# A nanobody against a Pseudomonadota ferredoxin

The target is a ferredoxin from Pseudomonadota.

Target sequence: MSIHKMIALHPDVGEDFNETLATAARHAMFCAEMCTSCGDACVAEAMDMAQCIRSCLDCADVCAATGRLAIRRTGQNIETLRLMLESCARVCELCAEECARHEHEHCRLCAEMCRECAADCRRAIPTVQ

Starting nanobody, numbered sequentially along its chain: QVQLVESGGGMVQPGGSLRLSCAASGFDVKYAAMSWVRRAPGKGPEWVSTIRPGGGSTSYAESVEGRFTISRDNAKNTLYLQMNSLKPEDTALYYCAKGSFFDGDGEYNYWGQGTQVTVSS

The two are predicted to dock like this:
Amino acid sequence: MSIHKMIALHPDVGEDFNETLATAARHAMFCAEMCTSCGDACVAEAMDMAQCIRSCLDCADVCAATGRLAIRRTGQNIETLRLMLESCARVCELCAEECARHEHEHCRLCAEMCRECAADCRRAIPTVQ
Amino acid sequence: QVQLVESGGGMVQPGGSLRLSCAASGFDVKYAAMSWVRRAPGKGPEWVSTIRPGGGSTSYAESVEGRFTISRDNAKNTLYLQMNSLKPEDTALYYCAKGSFFDGDGEYNYWGQGTQVTVSS
């Protein structure tokens, strides 16, 4: 079950809804949850994880905002949406780079998820017209 | 960049065995649901087997259960399909497929080019 059904029912969306953008939005929202959880797990580690915590929290905030922007269909907001998708993709890549520096399984998983979210956002950018 | 490269296909006689490999790069197979999917001549894609992240639980299509075994080697970042007791109906192009980290089973975001398996006398 995904947000796809709700978007498909939107009055301004007929049978030609932007599925690629809807997917990026859903994945960004989930990525925000995963980054939040990983950041919290970093707080619980015995060694200093300050940079990883910061990166995860920053990524979570950007992903949450991007996901919310990307599920809307009323009117046009092309420039803002493209800027947010670009920023989200880059922030996810940076978070993945930082998380990949650590051996904890939660960091490794977070890095993989952020890489996928970044790819989803980048695939969505050219579809925003 | 995610890439999946299948190998190990070929021609075998009925009852024979083959082992397919899928070399993955750009992600760790440990954290993704990984699947084999096949496409027989003139048919659409047919799910064959899945190995899940973590403990690696496996599932199989009824048509191959007991004959095929999916496995992976996390150190080599490689997925395998051991195919035994092959039948002519197993003839197909076999694809390695990566599940999205965000989606449930049966949703794939990357595919390889496939490796041909032909079972005939």
């Amino acid at each position: 079950m995904s947000i796809h059904k709700m978007i498909a029912l939107h009055p301004d969306v007929g049978e030609d809804f932007n599925e690629t953008l809807a997917t990026a939005a859903r994945h960004a929202m989930f990525c925000a949850e995963m980054c939040t959880s990983c950041g919290d797990a970093c707080v619980a580690e015995a060694m200093d994880m300050a940079q990883c915590i910061r990166s995860c929290l920053d990524c979570a905030d950007v992903c949450a905002a991007t996901g919310r922007l990307a599920i809307r269909r009323t009117g046009q907001n092309i420039e803002t949406l493209r800027l947010m998708l670009e920023s989200c993709a880059r922030v996810c890549e940076l978070c993945a780079e930082e998380c990949a520096r650590h051996e904890h399984e939660h960091c490794r998983l977070c890095a993989e998820m952020c890489r996928e979210c970044a790819a989803d956002c980048r695939r969505a950018i050219p579809t925003v017209q | 960049q995610v890439q999946l490269v299948e190998s190990g296909g070929g021609m075998v006689q009925p009852g024979g065995s083959l082992r397919l490999s899928c070399a993955a790069s750009g992600f760790d197979v440990k954290y993704a649901a990984m699947s084999w999917v096949r496409r027989a001549p003139g048919k659409g894609p047919e799910w064959v087997s899945t190995i899940r992240p973590g403990g690696g639980s496996t599932s199989y299509a009824e048509s191959v259960e007991g004959r095929f075994t999916i496995s992976r080697d996390n150190a080599k970042n490689t997925l395998y399909l051991q195919m035994n007791s092959l039948k002519p109906e197993d003839t197909a192009l076999y694809y390695c497929a990566k599940g999205s980290f965000f989606d449930g089973d049966g949703e794939y975001n990357y595919w390889g080019q496939g490796t041909q398996v032909t079972v005939s006398s």

All structures and binding effects described here are inferred by computation, not observed in experiments.

## The aromatic residues of CDR3 and CDR1

The first mutant carries F101K and F102R in CDR3. The binder's Phe101 lies against target Glu112, Met113 and Glu116, while its Phe102 nestles among target His27, Phe30, Cys31, Met113, Glu116 and Cys117. The variant is dropped, as it is predicted to bind far worse. It has no reliable modelled position on the target. Despite the nearby glutamates, flexible cations probably substitute poorly for rings covering aromatic and sulfur-containing side chains.

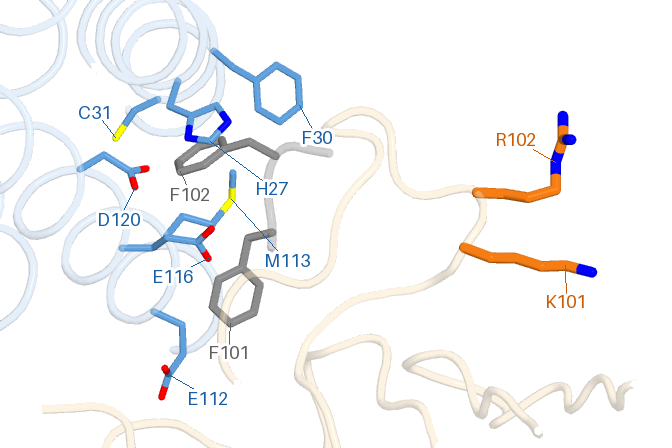
F101K and F102R laid onto the parent's pose near target Phe30, Met113 and Glu116, with old side chains gray, new ones orange and target residues blue. Here and below, any dashes link polar atoms that lie close in one sampled model; only those that persist from model to model count as bonds in the text.

The next mutant combines F27I, Y31F, F101G and F102I. Besides the same two rings, it alters binder Phe27, which grazes target Glu112, and Tyr31, which hydrogen-bonds to target Glu105 and rests on Arg108 and Leu109. These replacements are thought to leave the nanobody much less able to bind. No convincing complex emerges, and lost aromatic surface is a plausible cause.

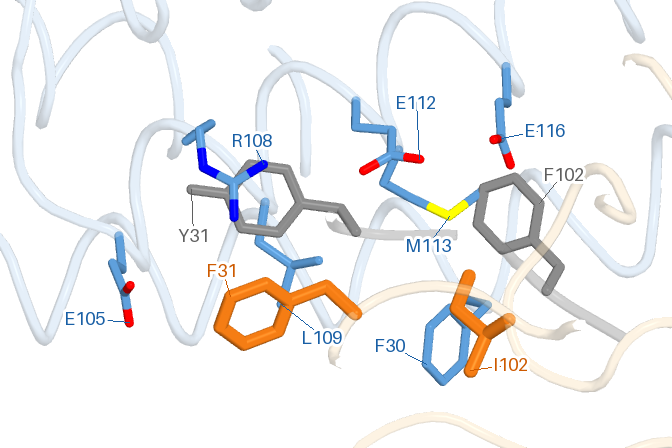
F102I and Y31F near target Phe30, Glu105, Leu109 and Met113.

D28Y, Y31R and F101Y change two of those aromatic residues along with binder Asp28, whose backbone hydrogen-bonds to target Glu112. Modelled with the target, this mutant is seemingly a far weaker binder. Its placement is too uncertain to read contacts from. Tyrosine may be too bulky at position 28, or the new arginine may be repelled by target Arg108.

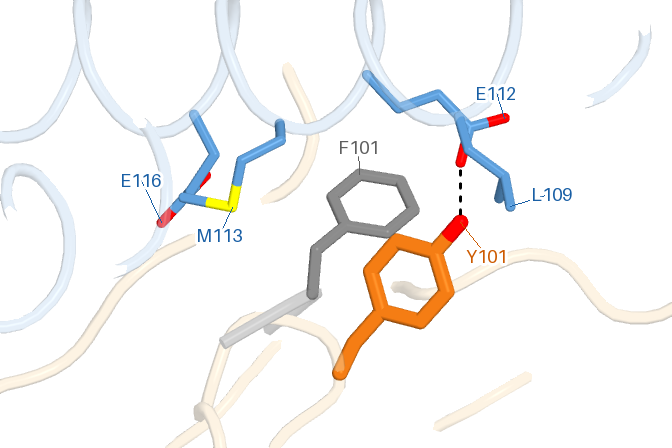
F101Y beside target Leu109, Glu112, Met113 and Glu116.

## Polar contacts around the rings

D103E and N109Q each lengthen a binder side chain by one methylene group. Asp103 forms a salt bridge with target Arg26 and a hydrogen bond with His27, while Asn109 hydrogen-bonds to target Glu116. According to the structural model, the pair sharply decreases binding. No dependable binding mode is found. Since the functional groups are conserved, reach probably matters at one or both positions.

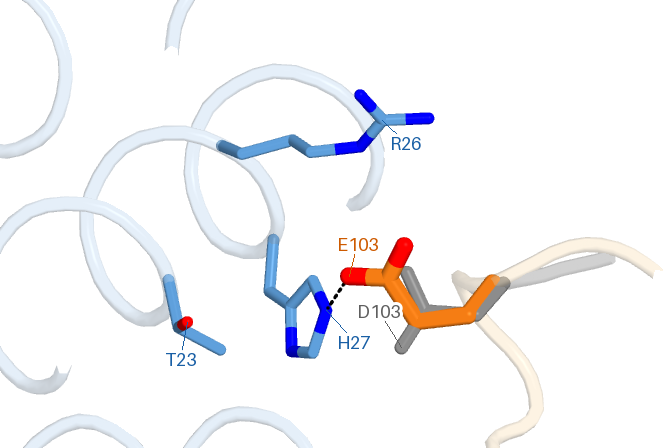
D103E beside target Thr23, Arg26 and His27.

F27L and N109M replace the binder ring that brushes target Glu112 and the amide that bonds to Glu116. Once both are in the sequence, affinity is expected to be much lower. The new contacts cannot be assigned, but methionine lacks asparagine's ability to donate a side-chain hydrogen bond, which may contribute.

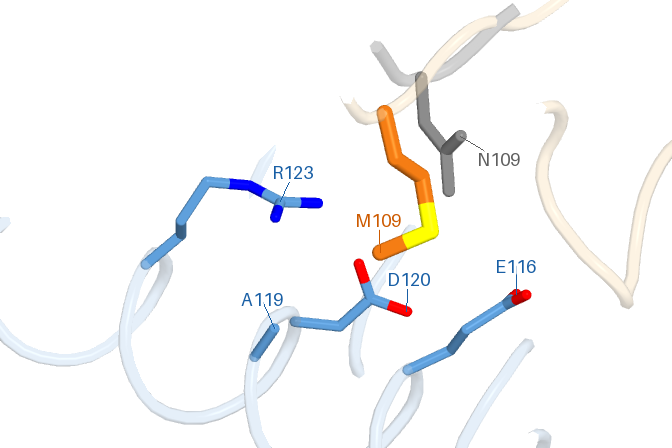
N109M near target Glu116, Ala119, Asp120 and Arg123.

D28N and F101Y both adjoin target Glu112, where binder Asp28 brings a like charge close and Phe101 lays its ring. This form of the binder is predicted to grip the target more tightly, and it becomes the parent sequence. Asn28 keeps the backbone hydrogen bond and adds side-chain bonding and packing with Glu112. Tyr101 preserves the ring's contacts and also hydrogen-bonds to that glutamate.

Trading repulsion for hydrogen-bond donors probably explains the gain, although the two contributions cannot be separated. The result also suggests that the earlier loss with F101Y came from its companions, D28Y and Y31R, singly or together.

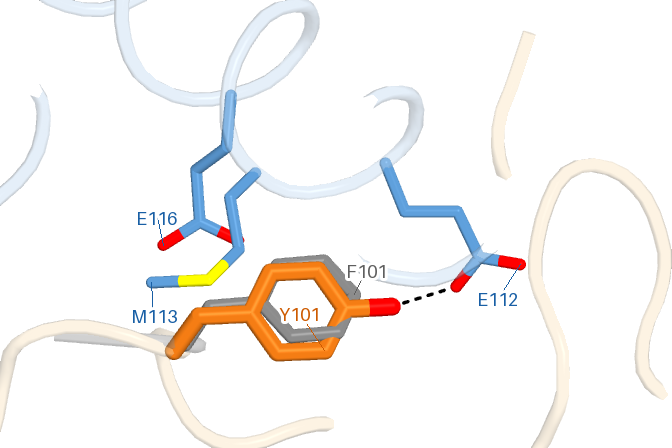
F101Y with target Glu112, Met113 and Glu116.

On this new parent, F27I and Y110R alter two marginal contacts: binder Phe27 skims target Glu112, and binder Tyr110 just reaches target Arg123. The variant is discarded, with far worse predicted binding. No trustworthy arrangement of the complex is obtained. The new arginine may repel Arg123, and Phe27 may support the shape of CDR1 despite its slight contact.

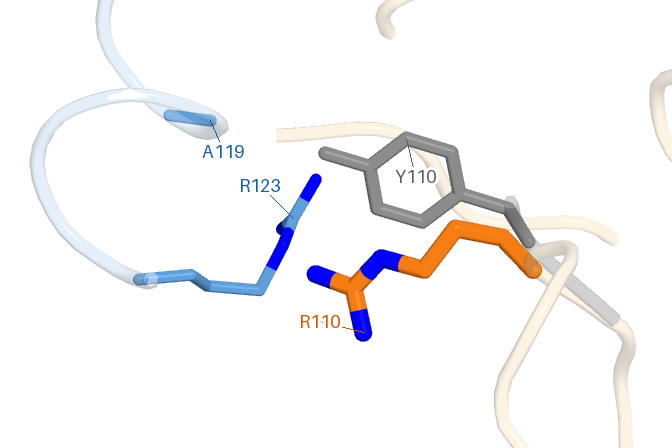
Y110R superimposed on the parent's pose near target Ala119 and Arg123.

K30V, Y31F, S100T and D103S change four polar binder residues. Lys30 forms a salt bridge with target Glu105, to which Tyr31 also bonds. Ser100 hydrogen-bonds to target Glu116, and Asp103 engages target Arg26 and His27. The mutant is thought to be far less able to bind.

Val30 makes no lasting contact, and Phe31 retains its packing without the hydrogen bond. Thr100 leans on target His27 instead of bonding to Glu116, while Ser103 scarcely reaches Arg26. The combined loss of salt bridges and hydrogen bonds is the likely cause.

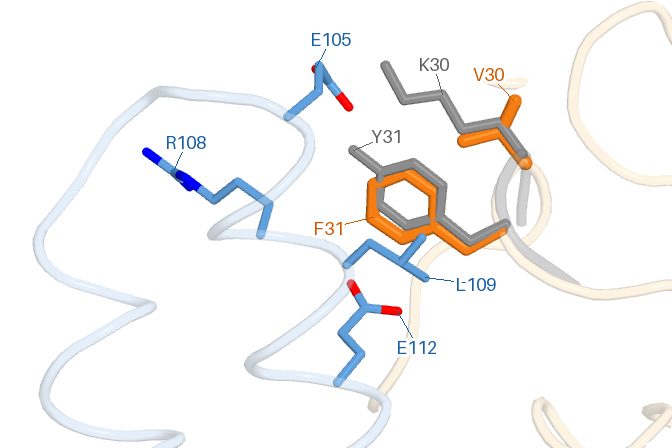
Y31F and K30V near target Glu105, Arg108, Leu109 and Glu112.

## CDR2 and CDR3 positions beyond the contact surface

G54L, S57T, G99Q and E107S replace binder residues that have no persistent contact with the target. In the modelled complex, the mutant is seemingly a stronger binder, and all four replacements enter the parent sequence. The new residues make no lasting contact either, so contacts do not explain the gain. Replacing glycines might stiffen the loops, and removing a negative charge might suit this acidic site.

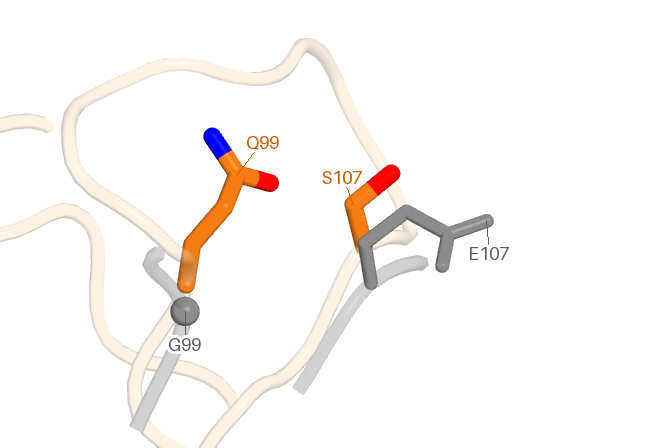
E107S and G99Q, with no target residue close enough to be drawn.

P53A, G55K and D105E likewise involve binder residues without a steady partner on the target. According to the structural model, they increase binding, and they are carried forward. None of the new side chains engages the target consistently. Elsewhere, binder Tyr110 gains a hydrogen bond to target Arg123, while Tyr101 loses some packing against target Leu109. A small change in how the nanobody sits may be responsible.

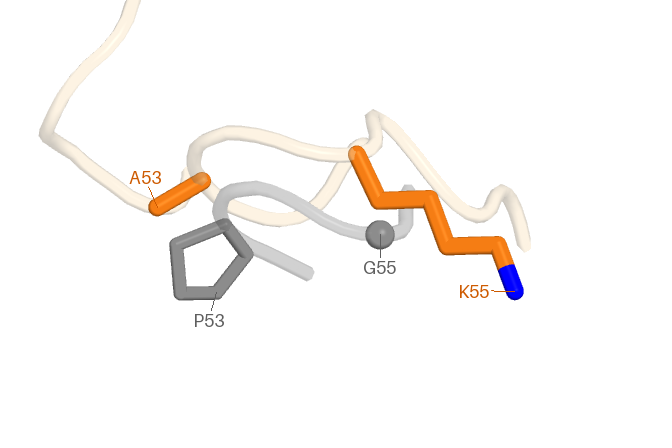
P53A and G55K, with no target residue within drawing range.

## The loops facing the target's helices

The following mutant carries N28H, F102V and D103Y. Binder Asn28 bonds to target Glu112, Phe102 spans the patch that includes target Phe30 and Met113, and Asp103 pairs with target Arg26. With these replacements in place, computed affinity is far lower.

His28 preserves the Glu112 contacts, but Val102 reaches only target Arg26, His27 and Phe30. Tyr103 lies against target His4, Thr23 and Arg26 without a salt bridge. Hydrogen bonds from binder Tyr31, Ser100 and Tyr110 also disappear, suggesting that the disturbance spreads across the interface.

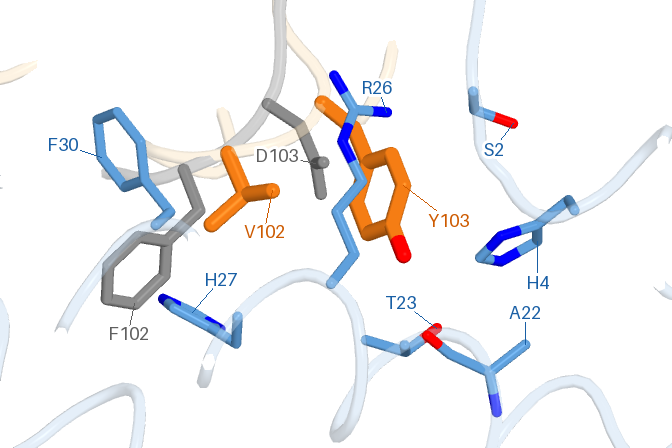
F102V and D103Y near target His4, Thr23, Arg26, His27 and Phe30.

F27R, Y31L, D103E and N109M affect, respectively, the light touch on target Glu112 and the bonds to target Glu105, Arg26 and Glu116. This form is predicted to grip much less tightly. Its bound orientation remains unresolved. D103E and N109M have each appeared in another strongly disfavored mutant, but neither is tested alone.

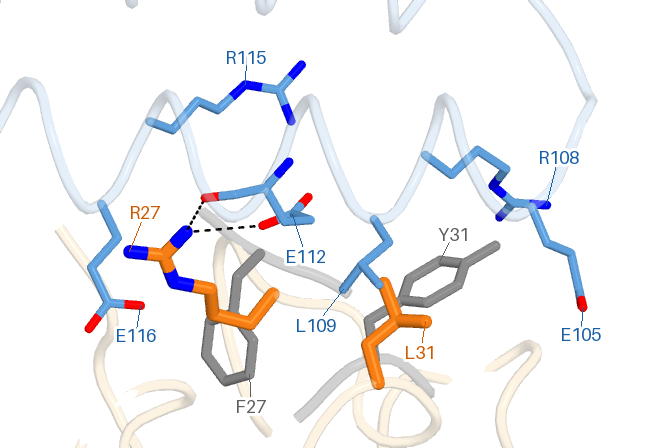
Y31L and F27R near target Glu105, Arg108, Leu109 and Glu112.

S100P and Y101F remove two binder hydroxyls, which hydrogen-bond to target Glu116 and Glu112, respectively. The variant is set aside because it is predicted to bind worse. Pro100 only grazes Glu116, while Phe101 keeps the packing and backbone bond but loses the bond to Glu112. The retained ring may explain why the loss is smaller than in many other mutants.

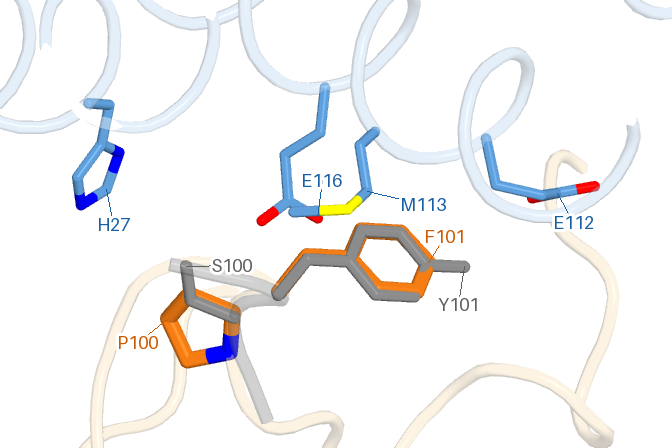
Y101F and S100P beside target His27, Glu112, Met113 and Glu116.

N28D, Y101F, E105D and S107E restore four starting residues. In the parent sequence, Asn28 and Tyr101 bond to target Glu112, whereas the binder's own Glu105 and Ser107 have no stable contacts. The reversions are thought to leave the nanobody less able to bind. Both side-chain hydrogen bonds to Glu112 vanish and the like charge returns beside it, supporting the inference that this glutamate favors donors.

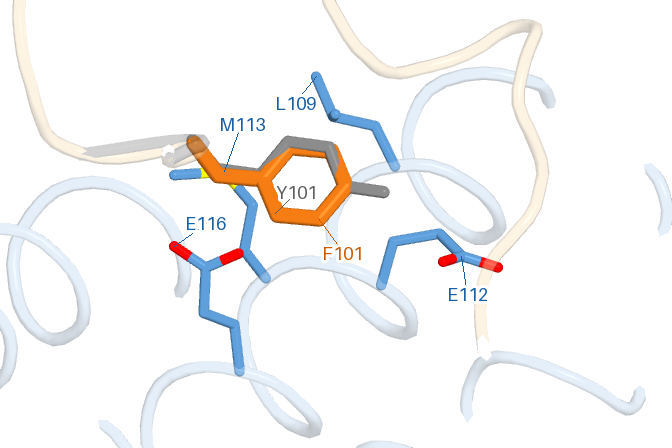
Y101F near target Leu109, Glu112, Met113 and Glu116.

Among the residues changed by V29L, A33G, Y101L and S107E, only binder Tyr101 steadily touches the target, at Glu112, Met113 and Glu116. Modelled in complex, the mutant appears to be a much weaker binder. Leu101 packs against the same residues, but neither it nor Asn28 makes a side-chain hydrogen bond to Glu112. An aliphatic group may be a poor substitute for the phenol, though the other replacements could also disturb the loops.

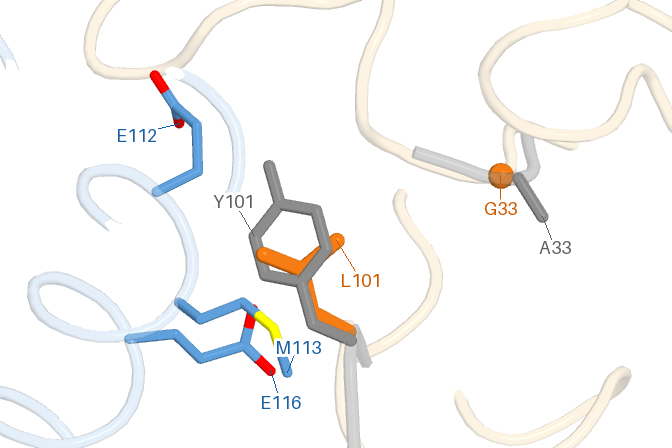
Y101L and A33G, shown with target Glu112, Met113 and Glu116.

F27N, Y101V and D103T replace two binder rings beside target Glu112 and the aspartate paired with target Arg26. The structural model indicates a large decrease in binding. Asn27 remains a marginal contact, Val101 no longer reaches Glu112, and Thr103 merely brushes Arg26 and His27. Binder Asn28 also loses its side-chain bond and packing with Glu112. Weakened contacts at both charged sites probably account for the result.

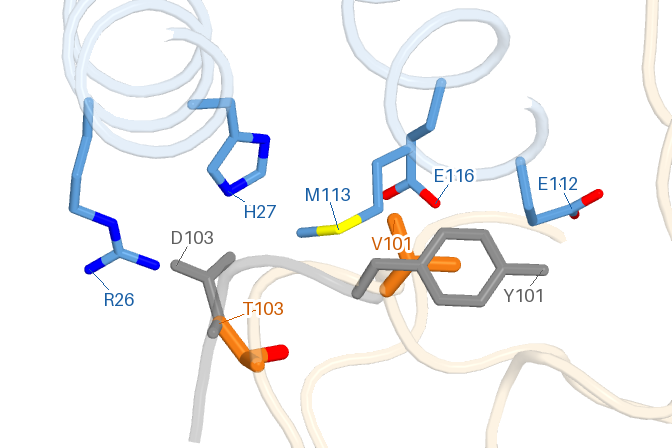
Y101V and D103T near target Arg26, His27, Glu112, Met113 and Glu116.

## The interface as a whole

The best design carries D28N, P53A, G54L, G55K, S57T, G99Q, F101Y, D105E and E107S. It is predicted to bind far better than the starting nanobody, with moderate confidence in the modelled interface.

Final sequence: QVQLVESGGGMVQPGGSLRLSCAASGFNVKYAAMSWVRRAPGKGPEWVSTIRALKGTTSYAESVEGRFTISRDNAKNTLYLQMNSLKPEDTALYYCAKQSYFDGEGSYNYWGQGTQVTVSS

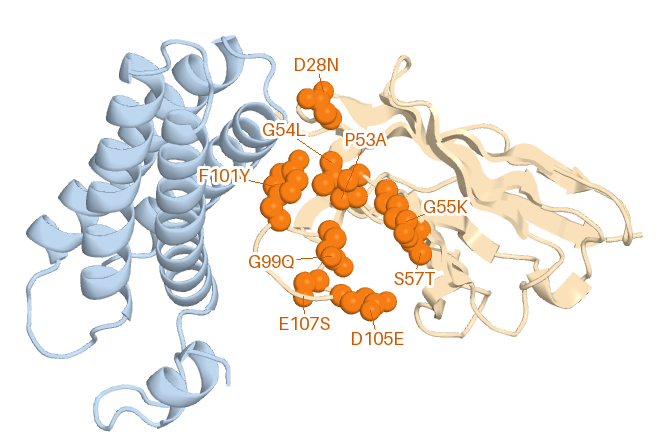
The whole final complex, with the target pale blue, the binder pale orange and side chains that differ from the start as orange spheres.

The predictions favor an aromatic center surrounded by well-matched polar groups. Binder Phe102 covers the helical patch around target Phe30 and Met113. Beside it, tyrosine at position 101 supplies both a ring and a hydroxyl, joining a neutral donor at position 28 to hold target Glu112.

Around that center, the favored binder offers Lys30 and Tyr31 to target Glu105, and Lys98, Ser100 and Asn109 to target Glu116. Its short acidic Asp103 meets target Arg26, and its Tyr110 bonds to target Arg123. Loop positions outside the contact surface also offer room for predicted gains.

The predictions disfavor charged or aliphatic residues in place of the central rings, an acid next to target Glu112, and lengthening or removing the polar partners. Binder Phe27 also seems worth keeping, since every mutant lacking it fares far worse. Because all replacements are tested in combination, each single-position preference remains an inference.